# Designing a minibinder for an NlpC/P60 peptidase

The target is a putative phage cell wall peptidase of the NlpC/P60 family from Negativicutes, possibly one domain of it.

Target sequence: MKRQDIVIEAKKWLGTKWQHQASLKQVACDCVGLVRGVYCELTGIDVDIDIDYPATWHLFKKEERLYAEAKRHMVEIRKDEARPGDVLVFGFYDHPASHVGILTSPDTFIHSYQDIGQVIETRLDDAWKKRLRFAFSYPGVLG

Starting minibinder, 85 residues: NKILRRNFRVIKDFFKSIDKKYRKYPDGKYRPRFIQLKFGYEYLKRNRKRFLKAFPEPEREYFEKLLKKMAKFLKKLEKKIKKNQ

Predicted complex (target, then binder):
Amino acid sequence: MKRQDIVIEAKKWLGTKWQHQASLKQVACDCVGLVRGVYCELTGIDVDIDIDYPATWHLFKKEERLYAEAKRHMVEIRKDEARPGDVLVFGFYDHPASHVGILTSPDTFIHSYQDIGQVIETRLDDAWKKRLRFAFSYPGVLG
Amino acid sequence: NKILRRNFRVIKDFFKSIDKKYRKYPDGKYRPRFIQLKFGYEYLKRNRKRFLKAFPEPEREYFEKLLKKMAKFLKKLEKKIKKNQ
């Protein structure tokens, strides 16, 4: 699959309501549900994520559960080498990483953000860059 | 099939929530919820064979009845939205 295909598909999810553990385009999804759903739409592969996502991700200081699950399914890259179509993994304060999004341009990403209640495209500003912990490429991406 | 069952439950619960709200407030603004429900309905239709294969017989009947109810509700809601234009 091409990087442009990932970006185009991610944009089709804009406005999808936030809902914990959902992954249904224009119905509901959480942050992981967006990343999984984009892959499923492009490949037909339903990835079975074995993570229990409590609403209190940020309270699990010593467990990088989201990172470990991402590493099982995707190719880790340096975060300063992420390109459009790559997956960005964010953390807040000193807590383990608990949020993901899809880079759509050099300075924007799409994510299902609980604080906003829906999938939005957000500028990757200095605040979000400070939150960026890890980056991954989808398996089989070209470029 | 765990993913299919979860997706079915999400769409079913969403439909029941909208149906309940519509019964209380039939003159509300439902255009965004109509669009969401239409996408959920189309997902169930597109994957109908997969759901029927994954479900035992009592759940197959329930799945088919839900699709029919959703189709009728979507038609009703669409007419209401068009009248309010």

The target site consists mostly of loops, within Lys17–Ala28 and Asp46–Asp52, along with helical Arg36 and Glu41. Every effect described rests on computed structures, and nothing is measured. Each variant is compared with the parent sequence, the best design up to that point. Initially, this has no reliably modelled position on the target.

## Lys2→Tyr and Ile3→Val

Does this variant outperform the parent sequence? No, it is predicted to underperform. The substitutions remove a charge and shorten a hydrophobic side chain in helix 1, but neither design docks reliably, so contacts offer no explanation.

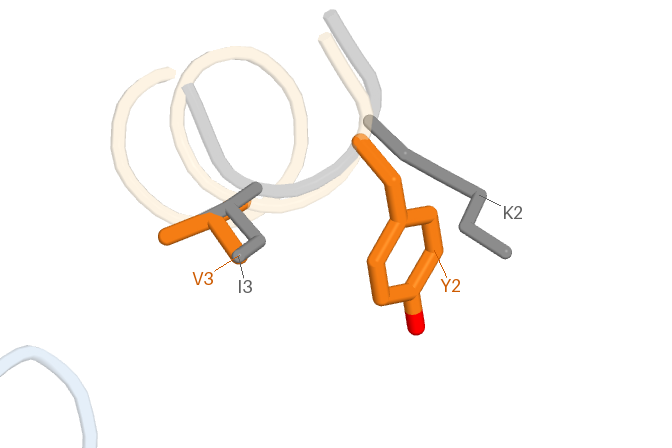
Lys2→Tyr and Ile3→Val, with old side chains gray and new ones orange; target residues, blue in close-ups, are too distant to draw. Dashes in these pictures mark polar contacts in a single prediction; some don't hold up in repeat predictions, and the text doesn't count them.

## Arg6→Lys, Gln36→Met and Gly40→Ile

What's the verdict on these substitutions? Unfavourable, with weaker predicted binding. Helix 1 keeps its charge and helix 2 becomes more hydrophobic, but placement remains uncertain and the cause is unclear.

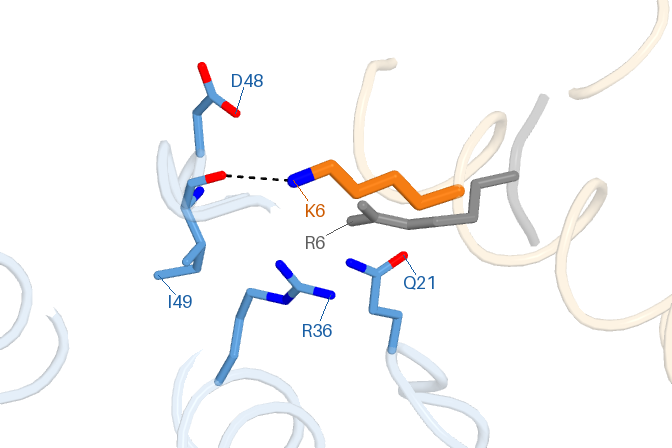
Arg6→Lys with target Gln21, Arg36, Asp48 and Ile49.

## Asn7→Ile

Is this variant worth pursuing? No, it is expected to bind worse. Replacing a helix 1 amide with a hydrocarbon still yields no dependable contacts to interpret.

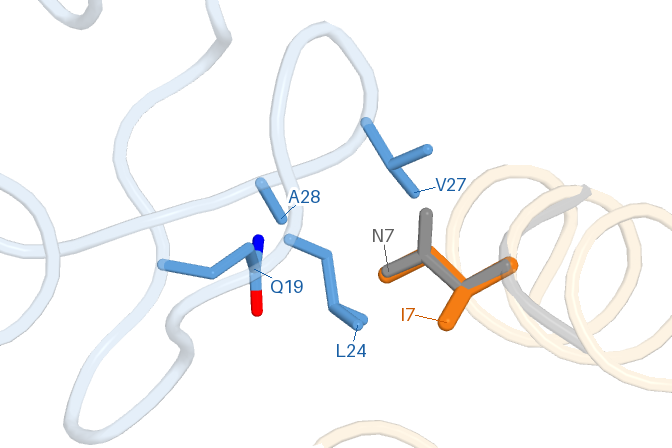
Asn7→Ile with target Gln19, Leu24, Val27 and Ala28.

## Val10→Ile

Would this variant outcompete the parent sequence for the target? Yes, the prediction suggests it would. The binder now docks credibly, with Ile10 of helix 1 against target Ala22 and Leu24. The extra carbon plausibly improves its fit to this nonpolar patch. Ile10 is carried forward.

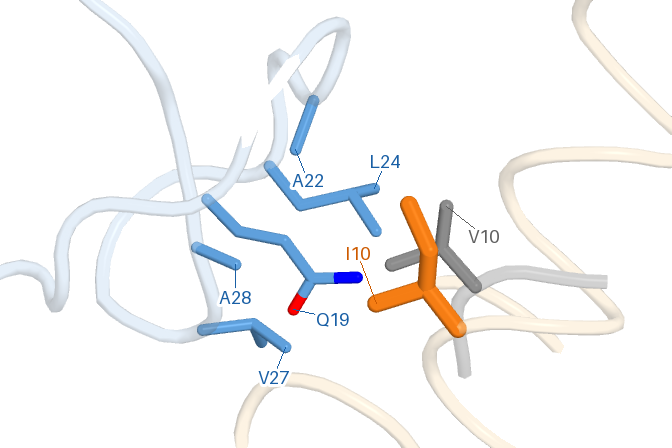
Val10→Ile with target Gln19, Ala22, Leu24, Val27 and Ala28.

## Gln36→Arg and Lys65→Ser

Would these substitutions hurt how the binder sticks? No, they are predicted to help. In helix 2, Gln36 hydrogen-bonds to the backbone of target Val27. Arginine keeps that bond and also lies against target Lys17 and Val27. Position 65, in helix 3, makes no lasting contact either way. Arginine's reach may explain the gain, though it is not tested alone. Both are kept.

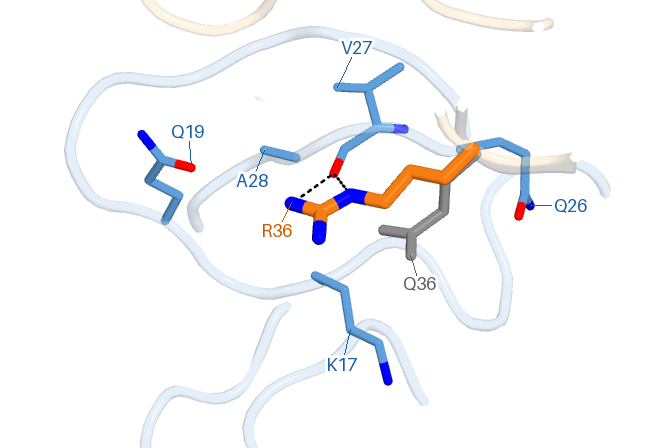
Gln36→Arg with target Lys17, Gln19, Gln26, Val27 and Ala28.

## Asn7→Gln

Does this substitution strengthen or weaken the complex? It strengthens the modelled complex. Asn7 simply rests on target Leu24. Gln7 fits against target Ala22, Ser23 and Leu24 and hydrogen-bonds to the backbone of Gln21 and Ser23, probably because its amide extends one carbon further. Binder Ile3 also gains contact with target Ile51. Gln7 joins the parent sequence.

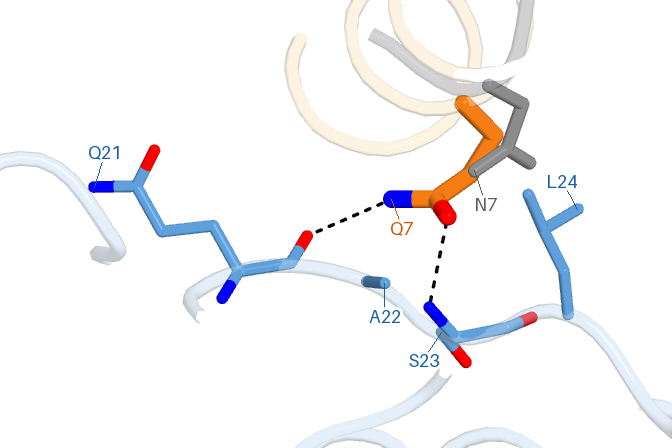
Asn7→Gln with target Gln21, Ala22, Ser23 and Leu24.

## Arg46→Ala and Arg50→Glu

Does this variant outperform the parent sequence? No, it falls far short in the prediction. In helix 2, Arg46 forms a salt bridge with target Glu41, and Arg50 with target Asp46. Neither replacement holds a contact, and the binder docks differently. This acidic patch seems to favor positive partners, though the two losses cannot be separated.

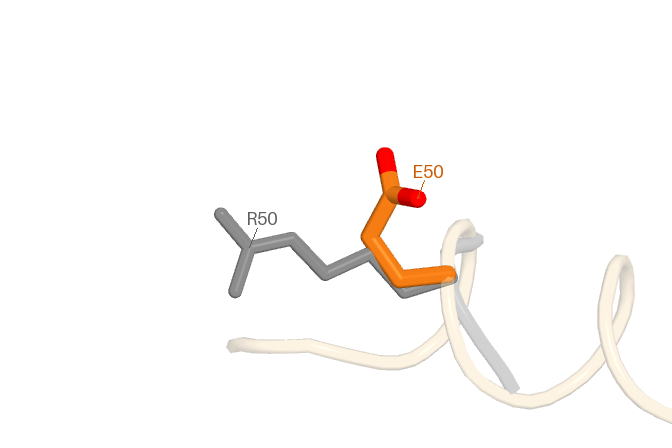
Arg50→Glu, with no target residue near enough to draw.

## Arg36→Lys

What's the verdict on this binder substitution? Unfavourable: predicted binding weakens. Lysine touches target Val27 but loses arginine's hydrogen bond to its backbone. Since the charge is unchanged, the reach and bonding geometry of arginine's guanidinium group probably matter.

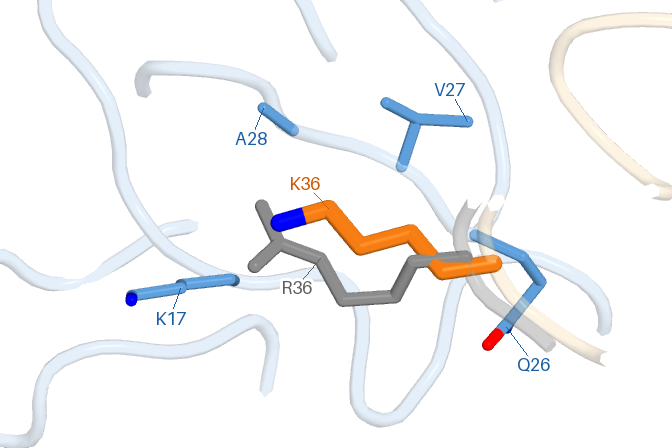
Binder Arg36→Lys with target Lys17, Gln26, Val27 and Ala28.

## Ile3→Ser

Is this variant worth pursuing? No, its computed binding is much worse. Ile3 nestles against target Arg36, Ile49 and Ile51, whereas the serine variant has no reliable placement. A small polar side chain probably cannot cover this largely hydrophobic surface.

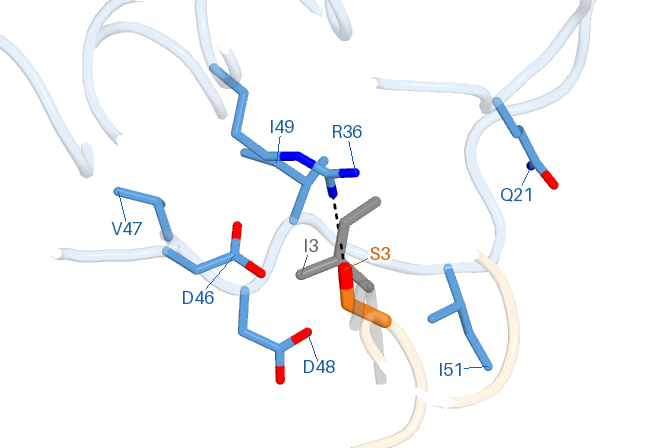
Ile3→Ser with target Gln21, Arg36, Asp46, Val47, Asp48, Ile49 and Ile51.

## Lys2→Arg, Ile3→Thr and Ile10→Gln

Would this variant outcompete the parent sequence? No, it is predicted to lose by a wide margin. Lys2's salt bridge to target Asp52 disappears, as does Ile3's packing. Gln10 leaves target Ala22 and Leu24 and hydrogen-bonds to Glu41 in a different docking arrangement. Making two hydrophobic anchors polar is a likely cause, but no substitution is isolated.

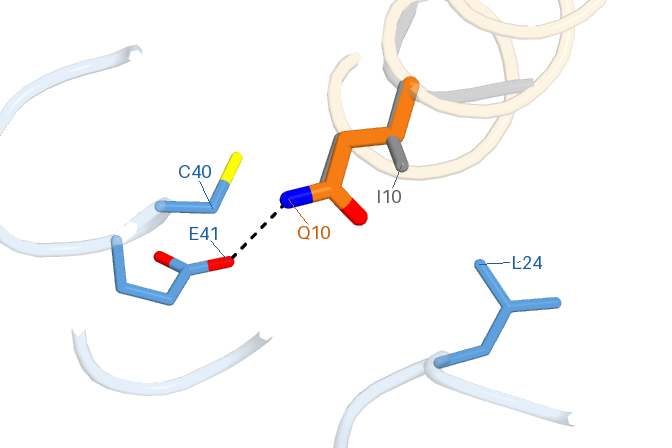
Ile10→Gln with target Leu24, Cys40 and Glu41.

## Arg6→Leu

Would this substitution hurt how the binder sticks? Yes, it is predicted to hurt badly. Arg6 lies against target Ile51, and with leucine the binder no longer docks convincingly. Leucine might seem a natural partner for isoleucine, and the contacts do not explain the drop.

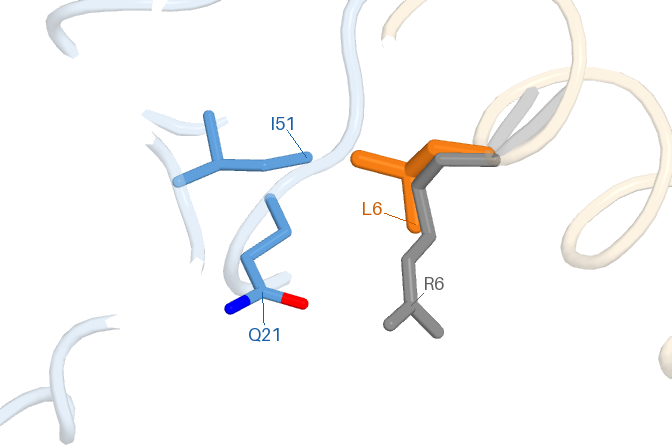
Arg6→Leu with target Gln21 and Ile51.

## Ile10→Phe

Does this substitution strengthen or weaken the complex? It greatly weakens the modelled complex. The ring keeps contact with target Leu24 but trades Ala22 for Gln19. Binder Gln7 loses its bond to the target's Gln21 backbone and its contact with Ala22, while Ile3 leaves target Ile51. Phenylalanine appears too bulky for helix 1 to sit properly.

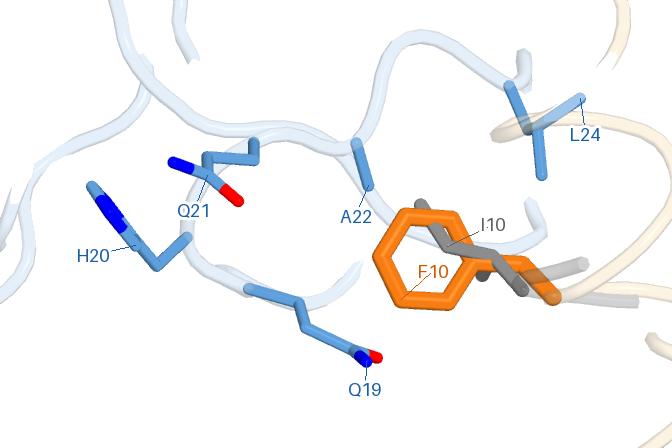
Ile10→Phe with target Gln19, His20, Gln21, Ala22 and Leu24.

## Gln7→His and Arg50→Gly

Does this variant outperform the parent sequence? No, it is expected to underperform severely. The binder docks differently, with His7 bonding to the backbone of target Gln26 and touching Val27 in place of the Gln21–Leu24 stretch. Gly50 loses the salt bridge to target Asp46, and glycine can also destabilize helices. Either substitution could be responsible.

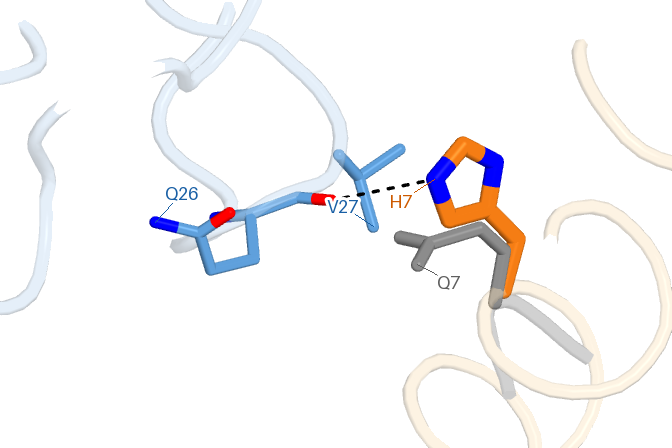
Gln7→His with target Gln26 and Val27.

## Gln7→Lys

What's the verdict on this substitution? Strongly unfavourable for predicted binding, with no trustworthy placement left. Glutamine's amide can both donate and accept hydrogen bonds, while lysine only donates and adds a charge. That probably suits the target backbone at Gln21 and Ser23 poorly.

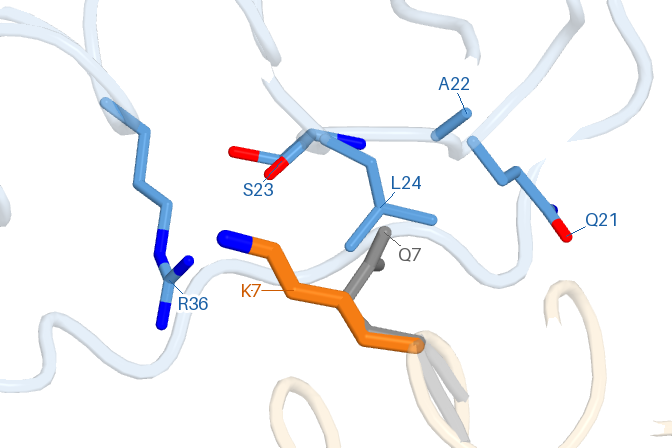
Gln7→Lys with target Gln21, Ala22, Ser23, Leu24 and Arg36.

## Lys2→His

Is this variant worth pursuing? Not for binding, which is predicted to stay about the same. Histidine gives up the salt bridge to target Asp52 and only grazes Asp48, suggesting that this bridge at the start of helix 1 contributes little. The parent sequence keeps Lys2.

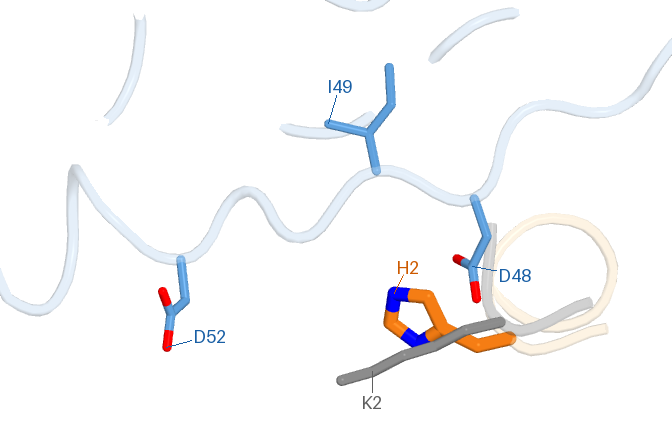
Lys2→His with target Asp48, Ile49 and Asp52.

## Arg6→Ile, Arg9→Lys and Arg46→Lys

Would this variant outcompete the parent sequence? Yes, by prediction it would. Ile6 retains contact with target Ile51 and adds Gln21. Position 9, in helix 1, has no stable contact before or after, and Lys46 preserves the salt bridge to target Glu41. Isoleucine, branched nearer the backbone than leucine, may fit where leucine does not, although the gain belongs to the three together. All are carried forward.

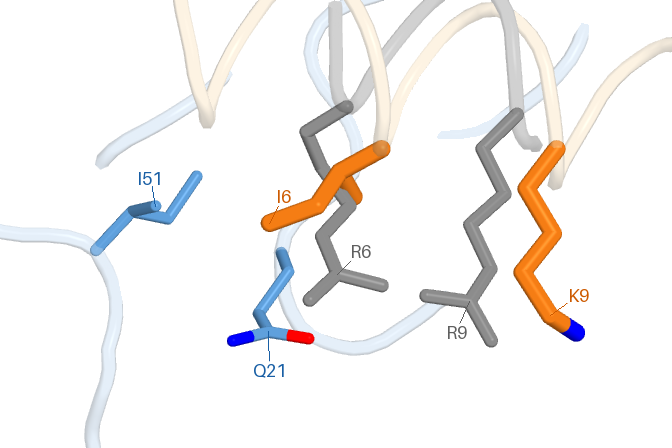
Arg6→Ile and Arg9→Lys with target Gln21 and Ile51.

## Arg36→Glu

Would this binder substitution hurt how it sticks? Yes, the predicted harm is large, and docking becomes uncertain. Arginine touches target Lys17 and Val27 and bonds to the Val27 backbone. Glutamate is shorter and, unlike glutamine or arginine, cannot normally donate a hydrogen bond, which may outweigh any attraction to Lys17.

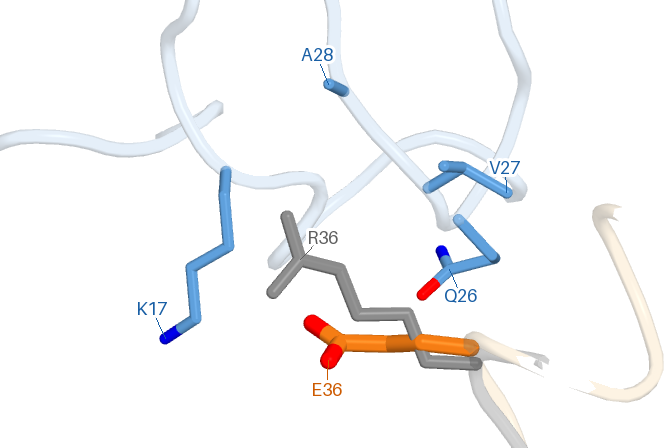
Binder Arg36→Glu with target Lys17, Gln26, Val27 and Ala28.

## Ile6→Val, Ile11→Pro and Phe39→Glu

Do these substitutions strengthen or weaken the complex? They sharply weaken it in the prediction, leaving no dependable placement. In the parent sequence, Ile6 meets target Gln21 and Ile51, Ile11 meets Leu24, and Phe39 of helix 2 meets Gln26. Valine offers less surface, proline can break helix 1, and glutamate replaces a ring with a charge. Any of these could contribute.

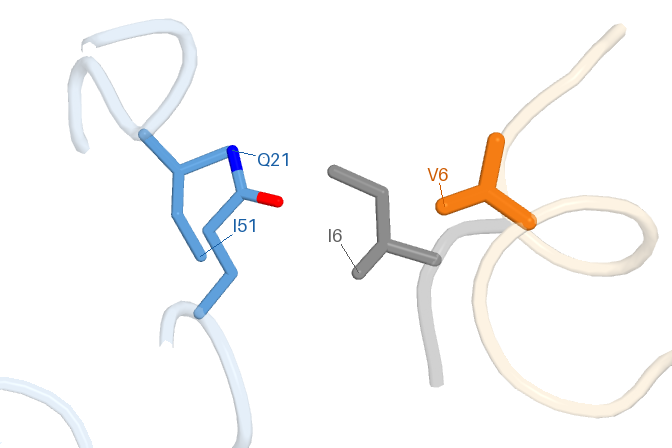
Ile6→Val with target Gln21 and Ile51.

## Glu42→Ala

Does this variant outperform the parent sequence? No, its predicted binding is far poorer. Neither side chain at this helix 2 position holds a target contact, yet the binder shifts. Its Arg50 stops packing against target Asp46 and moves away from the like-charged target Arg36. Glu42 may help organize the binder, but direct contacts do not explain the loss.

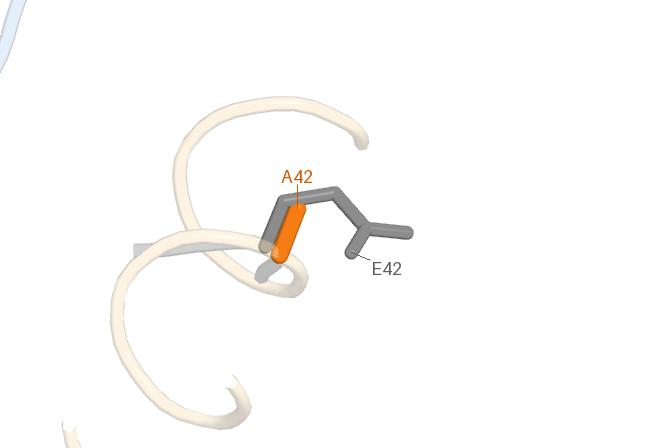
Glu42→Ala, with no target residue close enough to show.

## The resulting design

The best design overall carries Arg6→Ile, Asn7→Gln, Arg9→Lys, Val10→Ile, Gln36→Arg, Arg46→Lys and Lys65→Ser. It is predicted to bind far better than the starting design, through a confidently modelled interface.

Final sequence: NKILRIQFKIIKDFFKSIDKKYRKYPDGKYRPRFIRLKFGYEYLKKNRKRFLKAFPEPEREYFESLLKKMAKFLKKLEKKIKKNQ

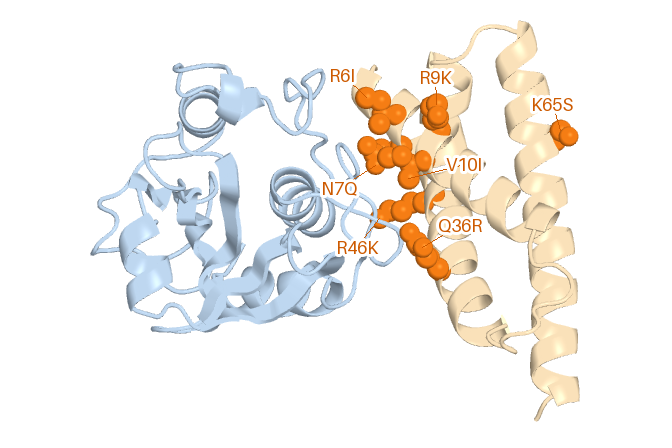
The final complex, with the target pale blue, the binder pale orange and side chains that differ from the start as orange spheres.

## What this target wants from a binder

On helix 1, the predictions favor a face of isoleucines: Ile3 against target Arg36, Asp48, Ile49 and Ile51, Ile6 against Gln21 and Ile51, Ile10 against Ala22 and Leu24, and Ile11 against Leu24. Among them, position 7 favors glutamine, which reaches the backbone of target Gln21 and Ser23. Position 2 tolerates losing its salt bridge.

On helix 2, they favor arginine at position 36 for the backbone of target Val27, and positive side chains at 46 and 50 facing target Glu41 and Asp46. Phe39 and Tyr43 rest on target Gln26 and Leu24, though neither is tested alone.

The predictions argue against serine at binder position 3, leucine at 6, lysine at 7, phenylalanine at 10, and lysine or glutamate at 36. They also disfavor removing both positive charges at 46 and 50, or replacing Glu42 with alanine, even though it holds no steady contact with the target.